Nanobody design against a DUF2185 domain-containing protein from Comamonadaceae

The nanobody covers a surface of this target where short strands present small and hydrophobic side chains. An acidic loop lies alongside them, and helical segments add charges of both signs.

Target sequence: MTWNFLQPRNLAVITTNRVVAGENEVLHVSHDEDDGGWQFLDGAAFAEADALVVGLGRMIDSDPTLAELADLPEGFVAKRRSKSDAWVRERRV

Starting nanobody (VHH, 124 residues): QVQLQESGGGLVQAGESLRLSCAASGGISSFYGLGWFRQAPGKEREFVASIYRDRPTTYAMDFVKGRFTISRDNSKNTLYLQMNSLKPEDTAVYYCAAKYRRSLSWVESGIDYWGQGTQVTVSS

Predicted starting complex, target first:
């Protein structure tokens, strides 16, 4: 398998308990400008208690369609309506 | 300037426990995030666990969740990592880290202070 991210597989990234549980798909991805962090979210509001930290590699292994976002610049988000839809990228306001 | 110094590392058998401490010479209350990282020989340093000011929830990577517990004692300016049910793959140098940035993320470029590291070795 090809690893296309500049960051290593063990980079700690933010997700939610519902995403990890497989209850919700990753539909919103951000590469944060202020600290270079990554978030892999389902697009719904979540409480801080619902946030989880996992390895970047685990996210990609569970959903290979996320690998397409390896070149998402800092300060951008990618959104899609479903796992089968194309990503739409936009600068975070 | 803050200095972070880890202690409590050592050689243990698989299944045993260790508690790491991280003393902060400037106090820990001004930091938003406090965390632990580890680096095994020949591997990149990886996030282990974090605790945040003003948040009740602590966070840990899935490979240690349920086994490792991060905590702090503000009166002693000390961050802790309780490591239970240790496995040989937990063998690494463990570093404490502190940051001012109010973010859950732990990208290394955003970390303000690192400790010197303490060796943990878990024999099979």
């Amino acid at each position: 398998m090809t690893w296309n991210f500049l960051q290593p597989r063990n980079l700690a990234v933010i997700t939610t308990n519902r995403v990890v549980a497989g209850e919700n798909e990753v539909l919103h991805v951000s590469h944060d400008e202020d600290d270079g962090g990554w978030q892999f979210l389902d697009g719904a509001a979540f409480a801080e208690a619902d946030a989880l930290v996992v390895g970047l590699g685990r996210m990609i292994d569970s959903d290979p369609t996320l690998a397409e976002l390896a070149d998402l610049p800092e300060g951008f988000v990618a959104k899609r309506r479903s796992k089968s839809d194309a990503w739409v990228r936009e600068r975070r306001v | 300037q803050v200095q972070l110094q880890e202690s409590g590392g050592g050689l243990v058998q698989a299944g045993e426990s260790l508690r790491l401490s991280c003393a902060a010479s400037g106090g820990i209350s001004s930091f938003y995030g406090l965390g632990w990282f580890r680096q095994a020989p020949g591997k990149e340093r990886e996030f282990v666990a974090s605790i945040y000011r003003d948040r009740p929830t602590t966070y840990a990577m899935d490979f240690v969740k349920g086994r490792f517990t991060i905590s702090r004692d503000n009166s002693k300016n000390t961050l802790y990592l309780q490591m239970n049910s240790l496995k040989p793959e937990d063998t690494a140098v463990y570093y404490c880290a502190a940051k001012y940035r109010r973010s859950l993320s732990w990208v290394e470029s955003g970390i303000d202070y690192w400790g010197q590291g303490t060796q943990v070795t878990v024999s099979s």

Residues are numbered sequentially along each chain, without an antibody numbering scheme. All structures and effects described here come from computation, and none has been confirmed by experiment.

In the starting model, the binder's framework residues F47 and M61 rest on target A12 and V53, while Y59 in CDR2 covers target A51, L52 and V53. Binder R55 forms a salt bridge with target E48, and binder D62 forms one with target R58. From CDR3, R101, S103 and V107 meet the acidic loop at target D34 and D35, and L104 lies against target I14. Every change below is in the binder, and each mutant is built from and compared with the running best, initially the starting design.

1. T57M leaves computed binding about the same. The threonine in CDR2 only grazes target A49, whereas the longer methionine lies against both E48 and A49. Meanwhile, binder V107 loses its contact with target D35. The added nonpolar contact may be worth little at this partly charged edge, or the loss in CDR3 may offset it. The starting design remains the running best.

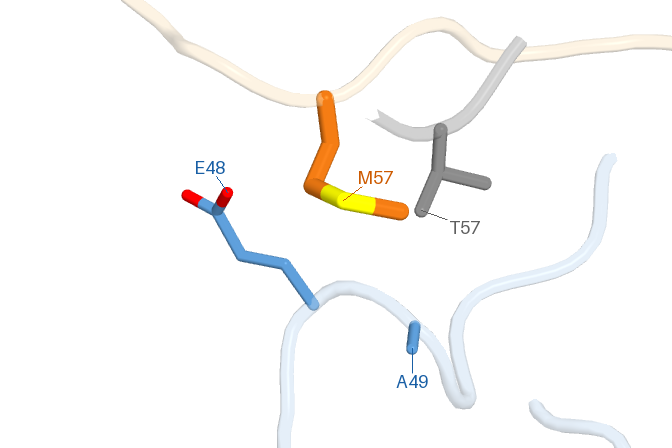
T57M beside target E48 and A49, with the old side chain in gray, the new one in orange and target residues in blue. In every panel, a dashed line is a polar contact in that particular model; some don't hold up in repeat predictions, and the text doesn't count them.

2. R101S+L104F+S105L is disfavored by the calculation. In the starting CDR3, R101 lies along target D34 and D35 and hydrogen bonds to the D34 backbone, L104 meets I14, and S105 sits just within reach of I14, D35, G37 and W38. The model cannot place the mutant on the target with confidence, so its contacts are unknown. Removing a positive charge beside the acidic loop could matter, as could enlarging two neighboring side chains, but the effects cannot be separated. All three changes are dropped.

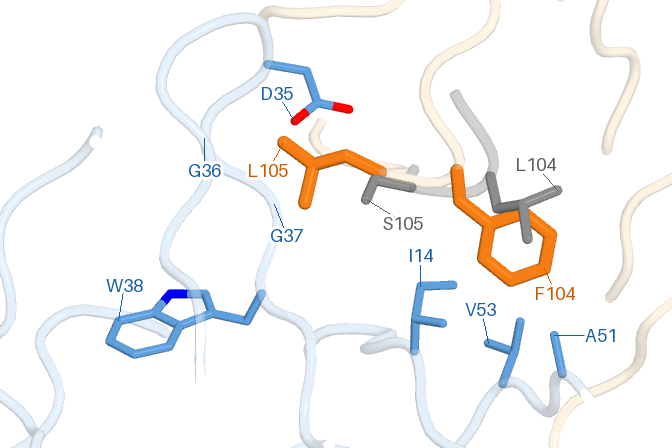
S105L and L104F, with the mutant laid onto the earlier design's pose, near target I14, D35, G37, W38 and V53.

3. R55A+Y59W+S105R also ranks worse than the starting design. Alanine cannot make the salt bridge that R55 forms with target E48. Tryptophan enlarges the ring that covers target A51, L52 and V53, and arginine puts a long, charged side chain where serine skims the target near G37. Again the model yields no reliable binding arrangement. A lost ion pair and crowding are both plausible causes, but no single change can be blamed, and the mutant is set aside.

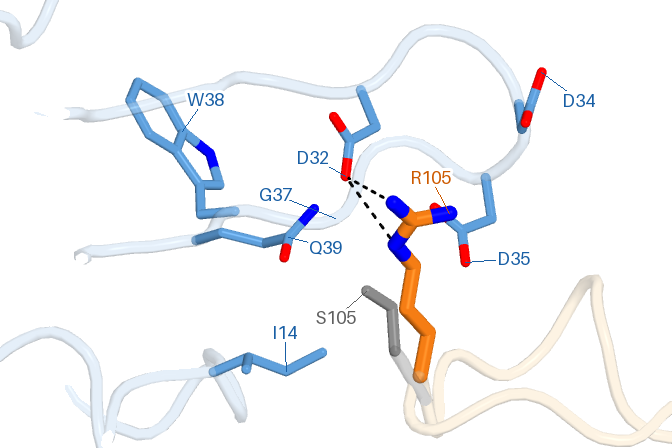
S105R shown with target I14, D32, D34, D35, G37, W38 and Q39.

4. S103R is expected to have little effect on affinity. The CDR3 serine hydrogen bonds to target D35, while the arginine rests against D35 and forms salt bridges with D32, D34 and D35. The charges are complementary, yet the ranking does not move. One possible reason is that exposed ion pairs barely repay the cost of shedding water and immobilizing a flexible side chain. The running best keeps S103.

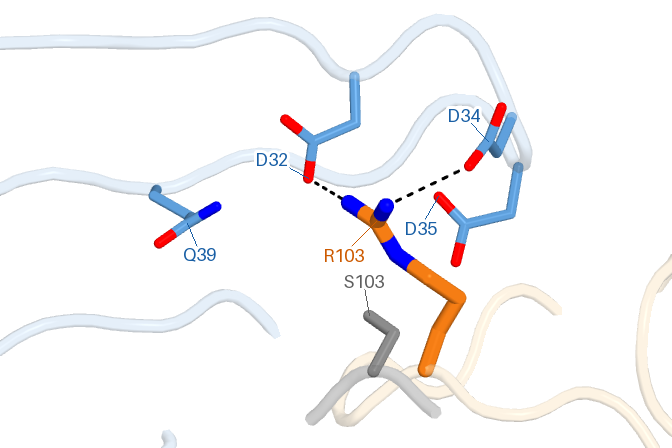
S103R among target D32, D34, D35 and Q39.

5. With R101N, the ranking is essentially unchanged. Asparagine gives up the arginine's hydrogen bond to the target D34 backbone and its close fit along D34 and D35, keeping only a faint contact with D35. Binder S103 settles against D35, which may compensate. The arginine therefore appears dispensable in this design, although replacing it offers no gain and R101 stays.

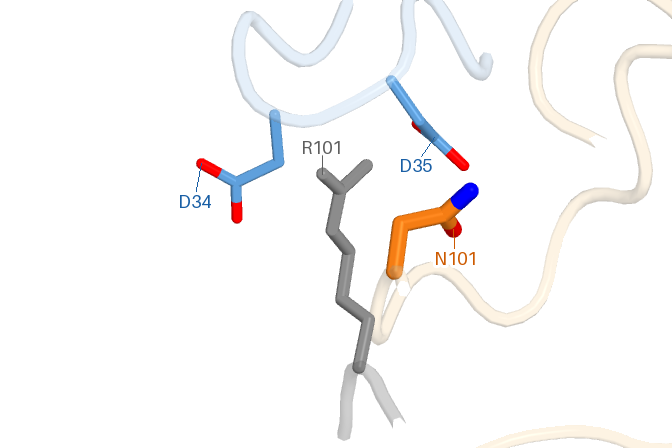
R101N next to target D34 and D35.

6. T57F is neither favored nor disfavored by the calculation. The phenyl ring rests on target A49, which threonine hardly reaches. Together with the methionine result, this suggests that position 57 has room for a larger hydrophobic group but earns little from it, perhaps because an alanine offers so little surface to bury. The change is not carried forward.

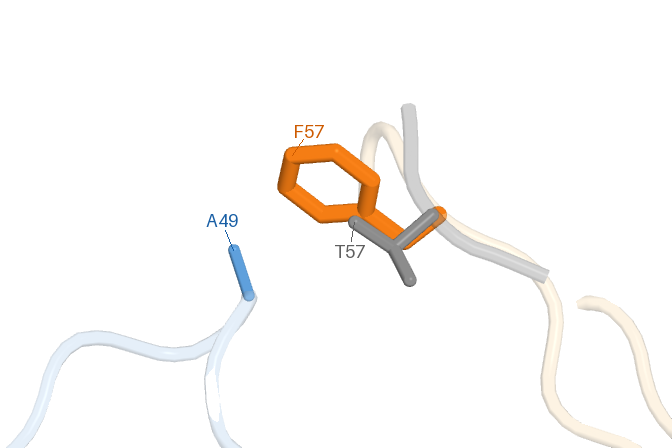
T57F beside target A49.

7. Y59L is predicted to stabilize the complex. Tyrosine spans target A51, L52 and V53, whereas leucine contacts only V53, a good hydrophobic partner for it. The new contacts appear at nearby binder residues: T57 moves against target E48, and D62 meets V54 and forms a backbone-to-backbone hydrogen bond with V53. The benefit may thus come from how this whole stretch seats on the target strand, more than from the area that residue 59 covers. This mutant becomes the running best.

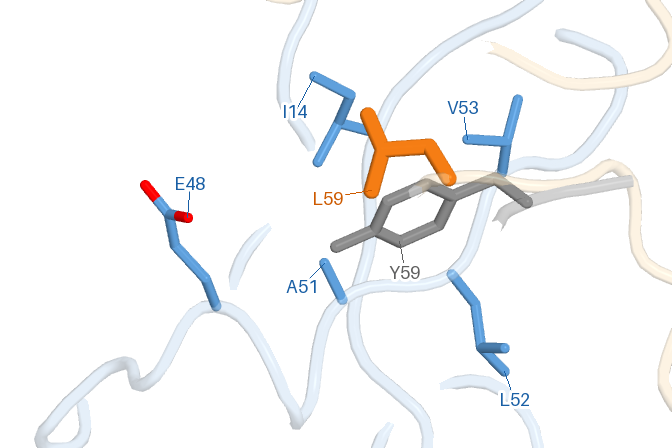
Y59L with target I14, E48, A51, L52 and V53.

8. Computed binding goes up sharply with G110R. The CDR3 glycine has no lasting contact with the target. Arginine reaches along target D35 and forms a salt bridge with E74, a loop residue outside the starting interface. Its long side chain suits both jobs, offering methylene groups for close contact and a charged tip for the carboxylate. Unlike S103R, this change recruits a new part of the surface without giving up an existing side-chain interaction, which may explain the different result. The running best now carries Y59L+G110R.

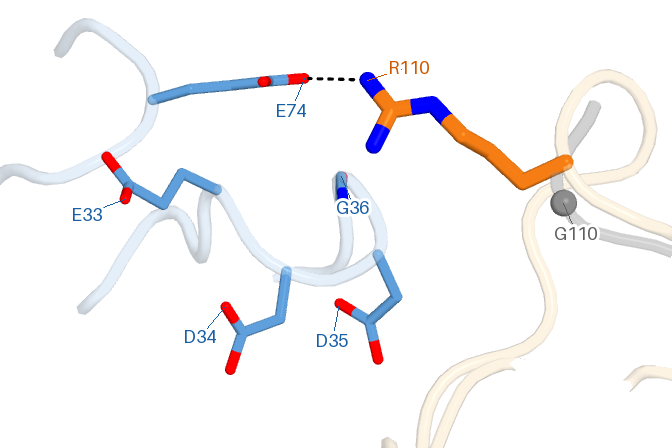
G110R with target E33, D34, D35, G36 and E74.

9. T57N+L59W+S105G ranks better than the running best. By this stage, T57 both touches and hydrogen bonds to target E48, and asparagine keeps the hydrogen bond. L59 contacts target I14 and V53, and tryptophan extends that coverage to E48 and A51. At 105, glycine gives up the serine's close contact with target D35 but retains the backbone hydrogen bond to it. Binder M61 also regains contact with target A12.

The broad indole plausibly suits the hydrophobic strand surface, and glycine may let CDR3 lie close to the acidic loop, but none of the changes is tested alone. Tryptophan at 59 was also part of mutant 3, so a disfavored combination does not rule out each of its members. All three changes join R110 in the new running best.

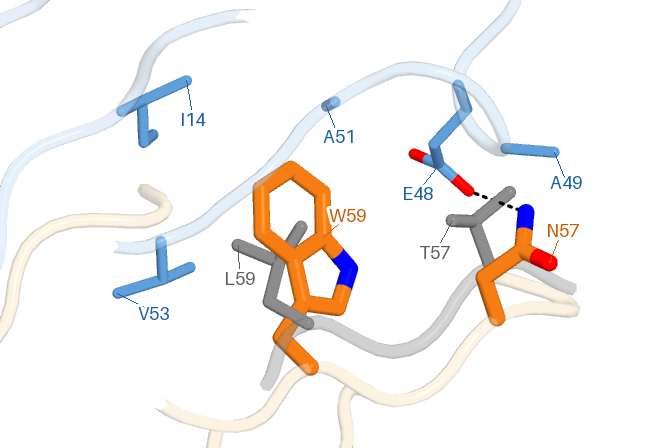
L59W and T57N with target I14, E48, A49, A51 and V53.

10. R110L is expected to reduce affinity substantially. Leucine still lies against target D35, but it cannot form the salt bridge with E74. The hydrogen bond from binder N57 to target E48 disappears as well. Because this is a single change, it supports the inference that nonpolar contact with D35 is not enough and that the arginine's charged end matters. R110 is retained.

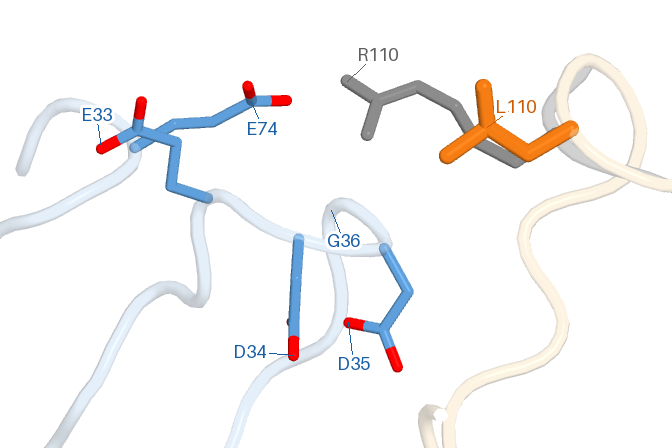
R110L shown with target E33, D34, D35, G36 and E74.

11. The calculation strongly disfavors G105Y. Glycine contributes a backbone hydrogen bond to target D35. Tyrosine makes far more contact, touching I14, D32, D35, G37 and Q39 and hydrogen bonding to Q39, and binder R110 adds hydrogen bonds to the D34 and D35 backbone. However, the backbones of binder residues 104 and 105 both lose their hydrogen bonds to D35. The ring probably displaces this part of CDR3 from its close fit, at a cost the new contacts do not cover. The running best keeps glycine.

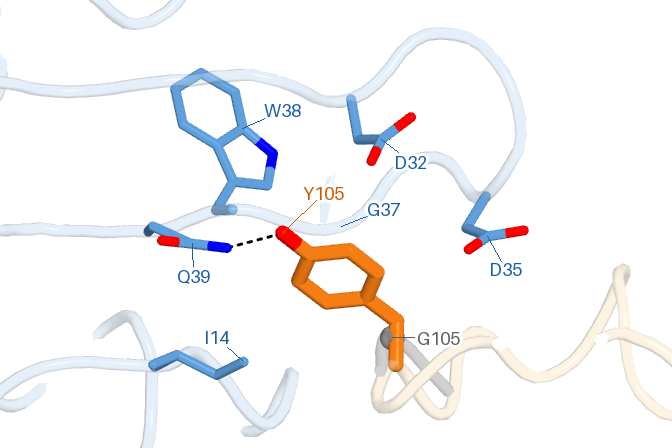
G105Y with target I14, D32, D35, G37, W38 and Q39.

12. N57R+L104S+R110K ranks far worse. Arginine at 57 lies against target E48 and hydrogen bonds to the backbone of E48 and A51, replacing the asparagine's hydrogen bond to E48. Serine at 104 preserves the backbone bond to target D35 but loses the leucine's hydrophobic contact with I14. Lysine at 110 keeps the D35 contact and the E74 salt bridge, and adds a hydrogen bond to the E33 backbone. In the framework, binder R45 loses its backbone hydrogen bond to target N10. Lost contact with I14 is a reasonable suspect, though any of the three changes could contribute. None is kept.

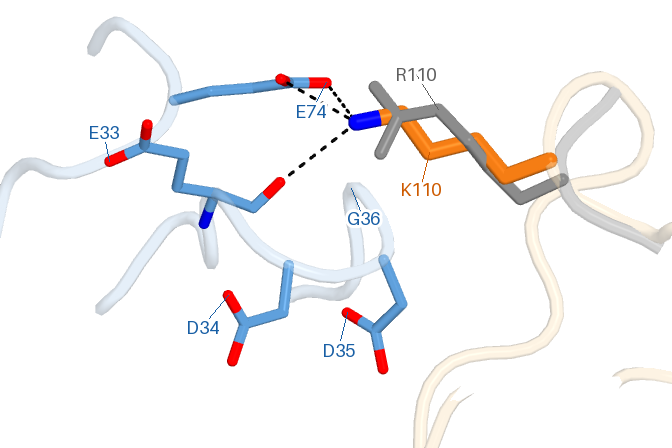
R110K with target E33, D34, D35, G36 and E74.

13. P56N+V107R+R110K is predicted to destabilize the complex markedly. P56 in CDR2 lightly brushes target E48, and asparagine makes no persistent contact. Arginine at 107 keeps the valine's contact with target G36, adding a backbone-to-backbone hydrogen bond with D35 and a salt bridge with E74. Lysine at 110 also pairs with E74, touches D35 and G36, and hydrogen bonds to the E33 backbone. Elsewhere, binder D62 loses contact with target V54, and binder R101 with target D35.

The contacts do not clearly explain so large a drop. Two positive side chains may compete for E74, or removing proline may loosen CDR2. R110K is shared with mutant 12, which casts doubt on lysine without isolating it. The running best is unchanged.

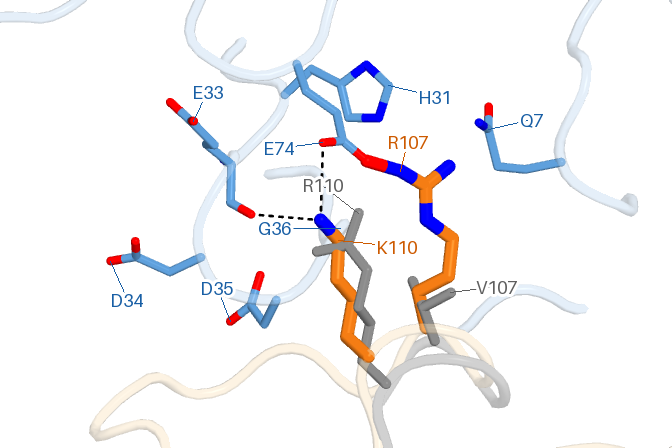
R110K and V107R near target E33, D34, D35, G36 and E74.

14. With G105H, computed binding goes down steeply. Histidine touches target I14, D35, G37 and Q39 and hydrogen bonds to D35 and the W38 backbone. Binder E44 gains a backbone hydrogen bond to target N10, and binder R110 bonds to the D34 backbone. As with tyrosine, though, the backbone hydrogen bonds from binder residues 104 and 105 to D35 are gone. The same loss with two different rings suggests that bulk here disturbs the main-chain fit, even when the side chain finds polar partners. G105 stays.

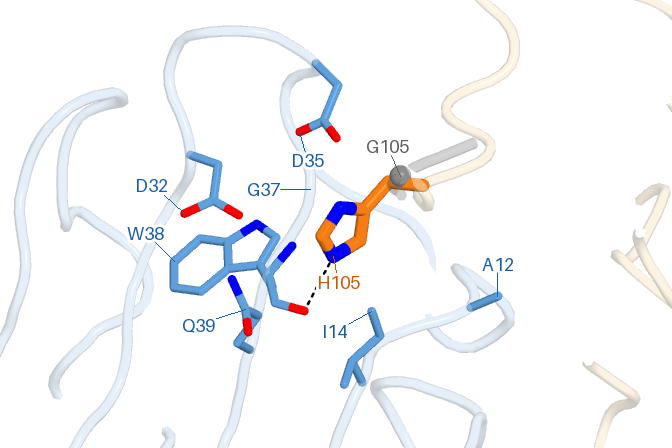
G105H with target A12, I14, D32, D35, G37, W38 and Q39.

15. V107L is expected to reduce affinity. Valine sits against target G36 at the end of the acidic loop, while leucine leaves G36 and contacts L11. Pairing two leucines looks reasonable, but the shorter, beta-branched valine may fit better against a glycine or better support the shape of CDR3. The running best retains V107.

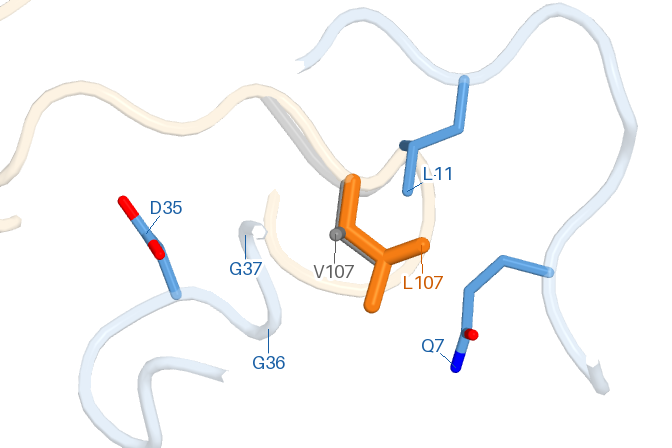
V107L with target Q7, L11, D35, G36 and G37.

16. R110N is heavily disfavored by the calculation. Asparagine hydrogen bonds to the target D35 backbone, but loses both the arginine's close contact along D35 and its salt bridge with E74. Neither a short polar side chain nor the hydrophobic leucine can stand in for arginine, which suggests that this position needs reach and positive charge together. The change is dropped.

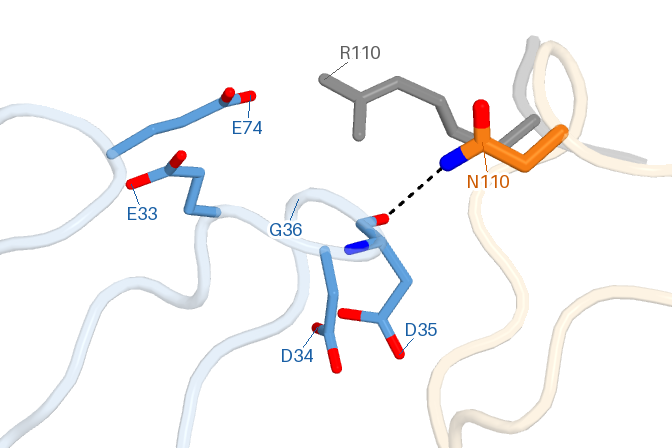
R110N with target E33, D34, D35, G36 and E74.

The best design overall is mutant 9, which differs from the start by T57N+Y59W+S105G+G110R. It ranks far better than the starting nanobody, and its interface is predicted with confidence.

Final sequence: QVQLQESGGGLVQAGESLRLSCAASGGISSFYGLGWFRQAPGKEREFVASIYRDRPNTWAMDFVKGRFTISRDNSKNTLYLQMNSLKPEDTAVYYCAAKYRRSLGWVESRIDYWGQGTQVTVSS

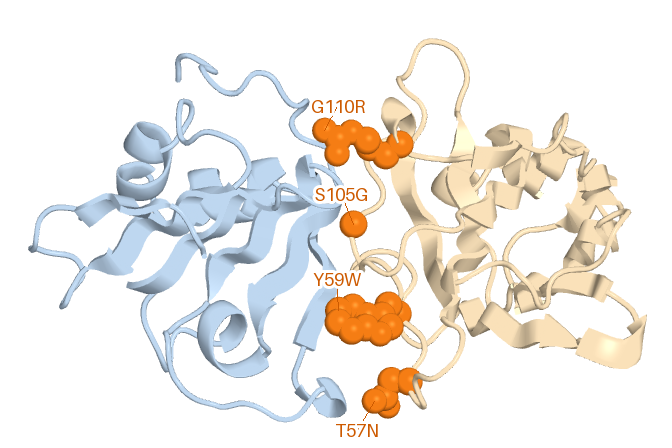
The whole final complex, with the target in pale blue, the binder in pale orange and side chains that differ from the start as orange spheres.

The predictions favor a binder that covers the target's hydrophobic strands while fitting closely around its acidic loop. On the strands, binder F47, W59, M61 and L104 supply nonpolar contact with target A12, I14, A51, V53 and V54. Leucine at 59 is favored over tyrosine, and tryptophan serves in the best combination. Around this patch, binder R55 and N57 engage target E48, and binder D62 pairs with target R58 and the V53 backbone. These polar contacts belong to the best model, though their individual worth is not established.

At the acidic loop, the clearest preference is for arginine at binder position 110, lying along target D35 and reaching E74. The predictions also favor a very small residue at 105, with the backbones of 104 and 105 bonded to D35, and valine over leucine at 107 against target G36. They argue against rings at 105 and neutral replacements at 110, while lysine at 110 appears only in disfavored combinations. Extra hydrophobic bulk at 57 and extra positive charge at 103 bring no computed gain, so additional contacts alone are a poor guide on this surface.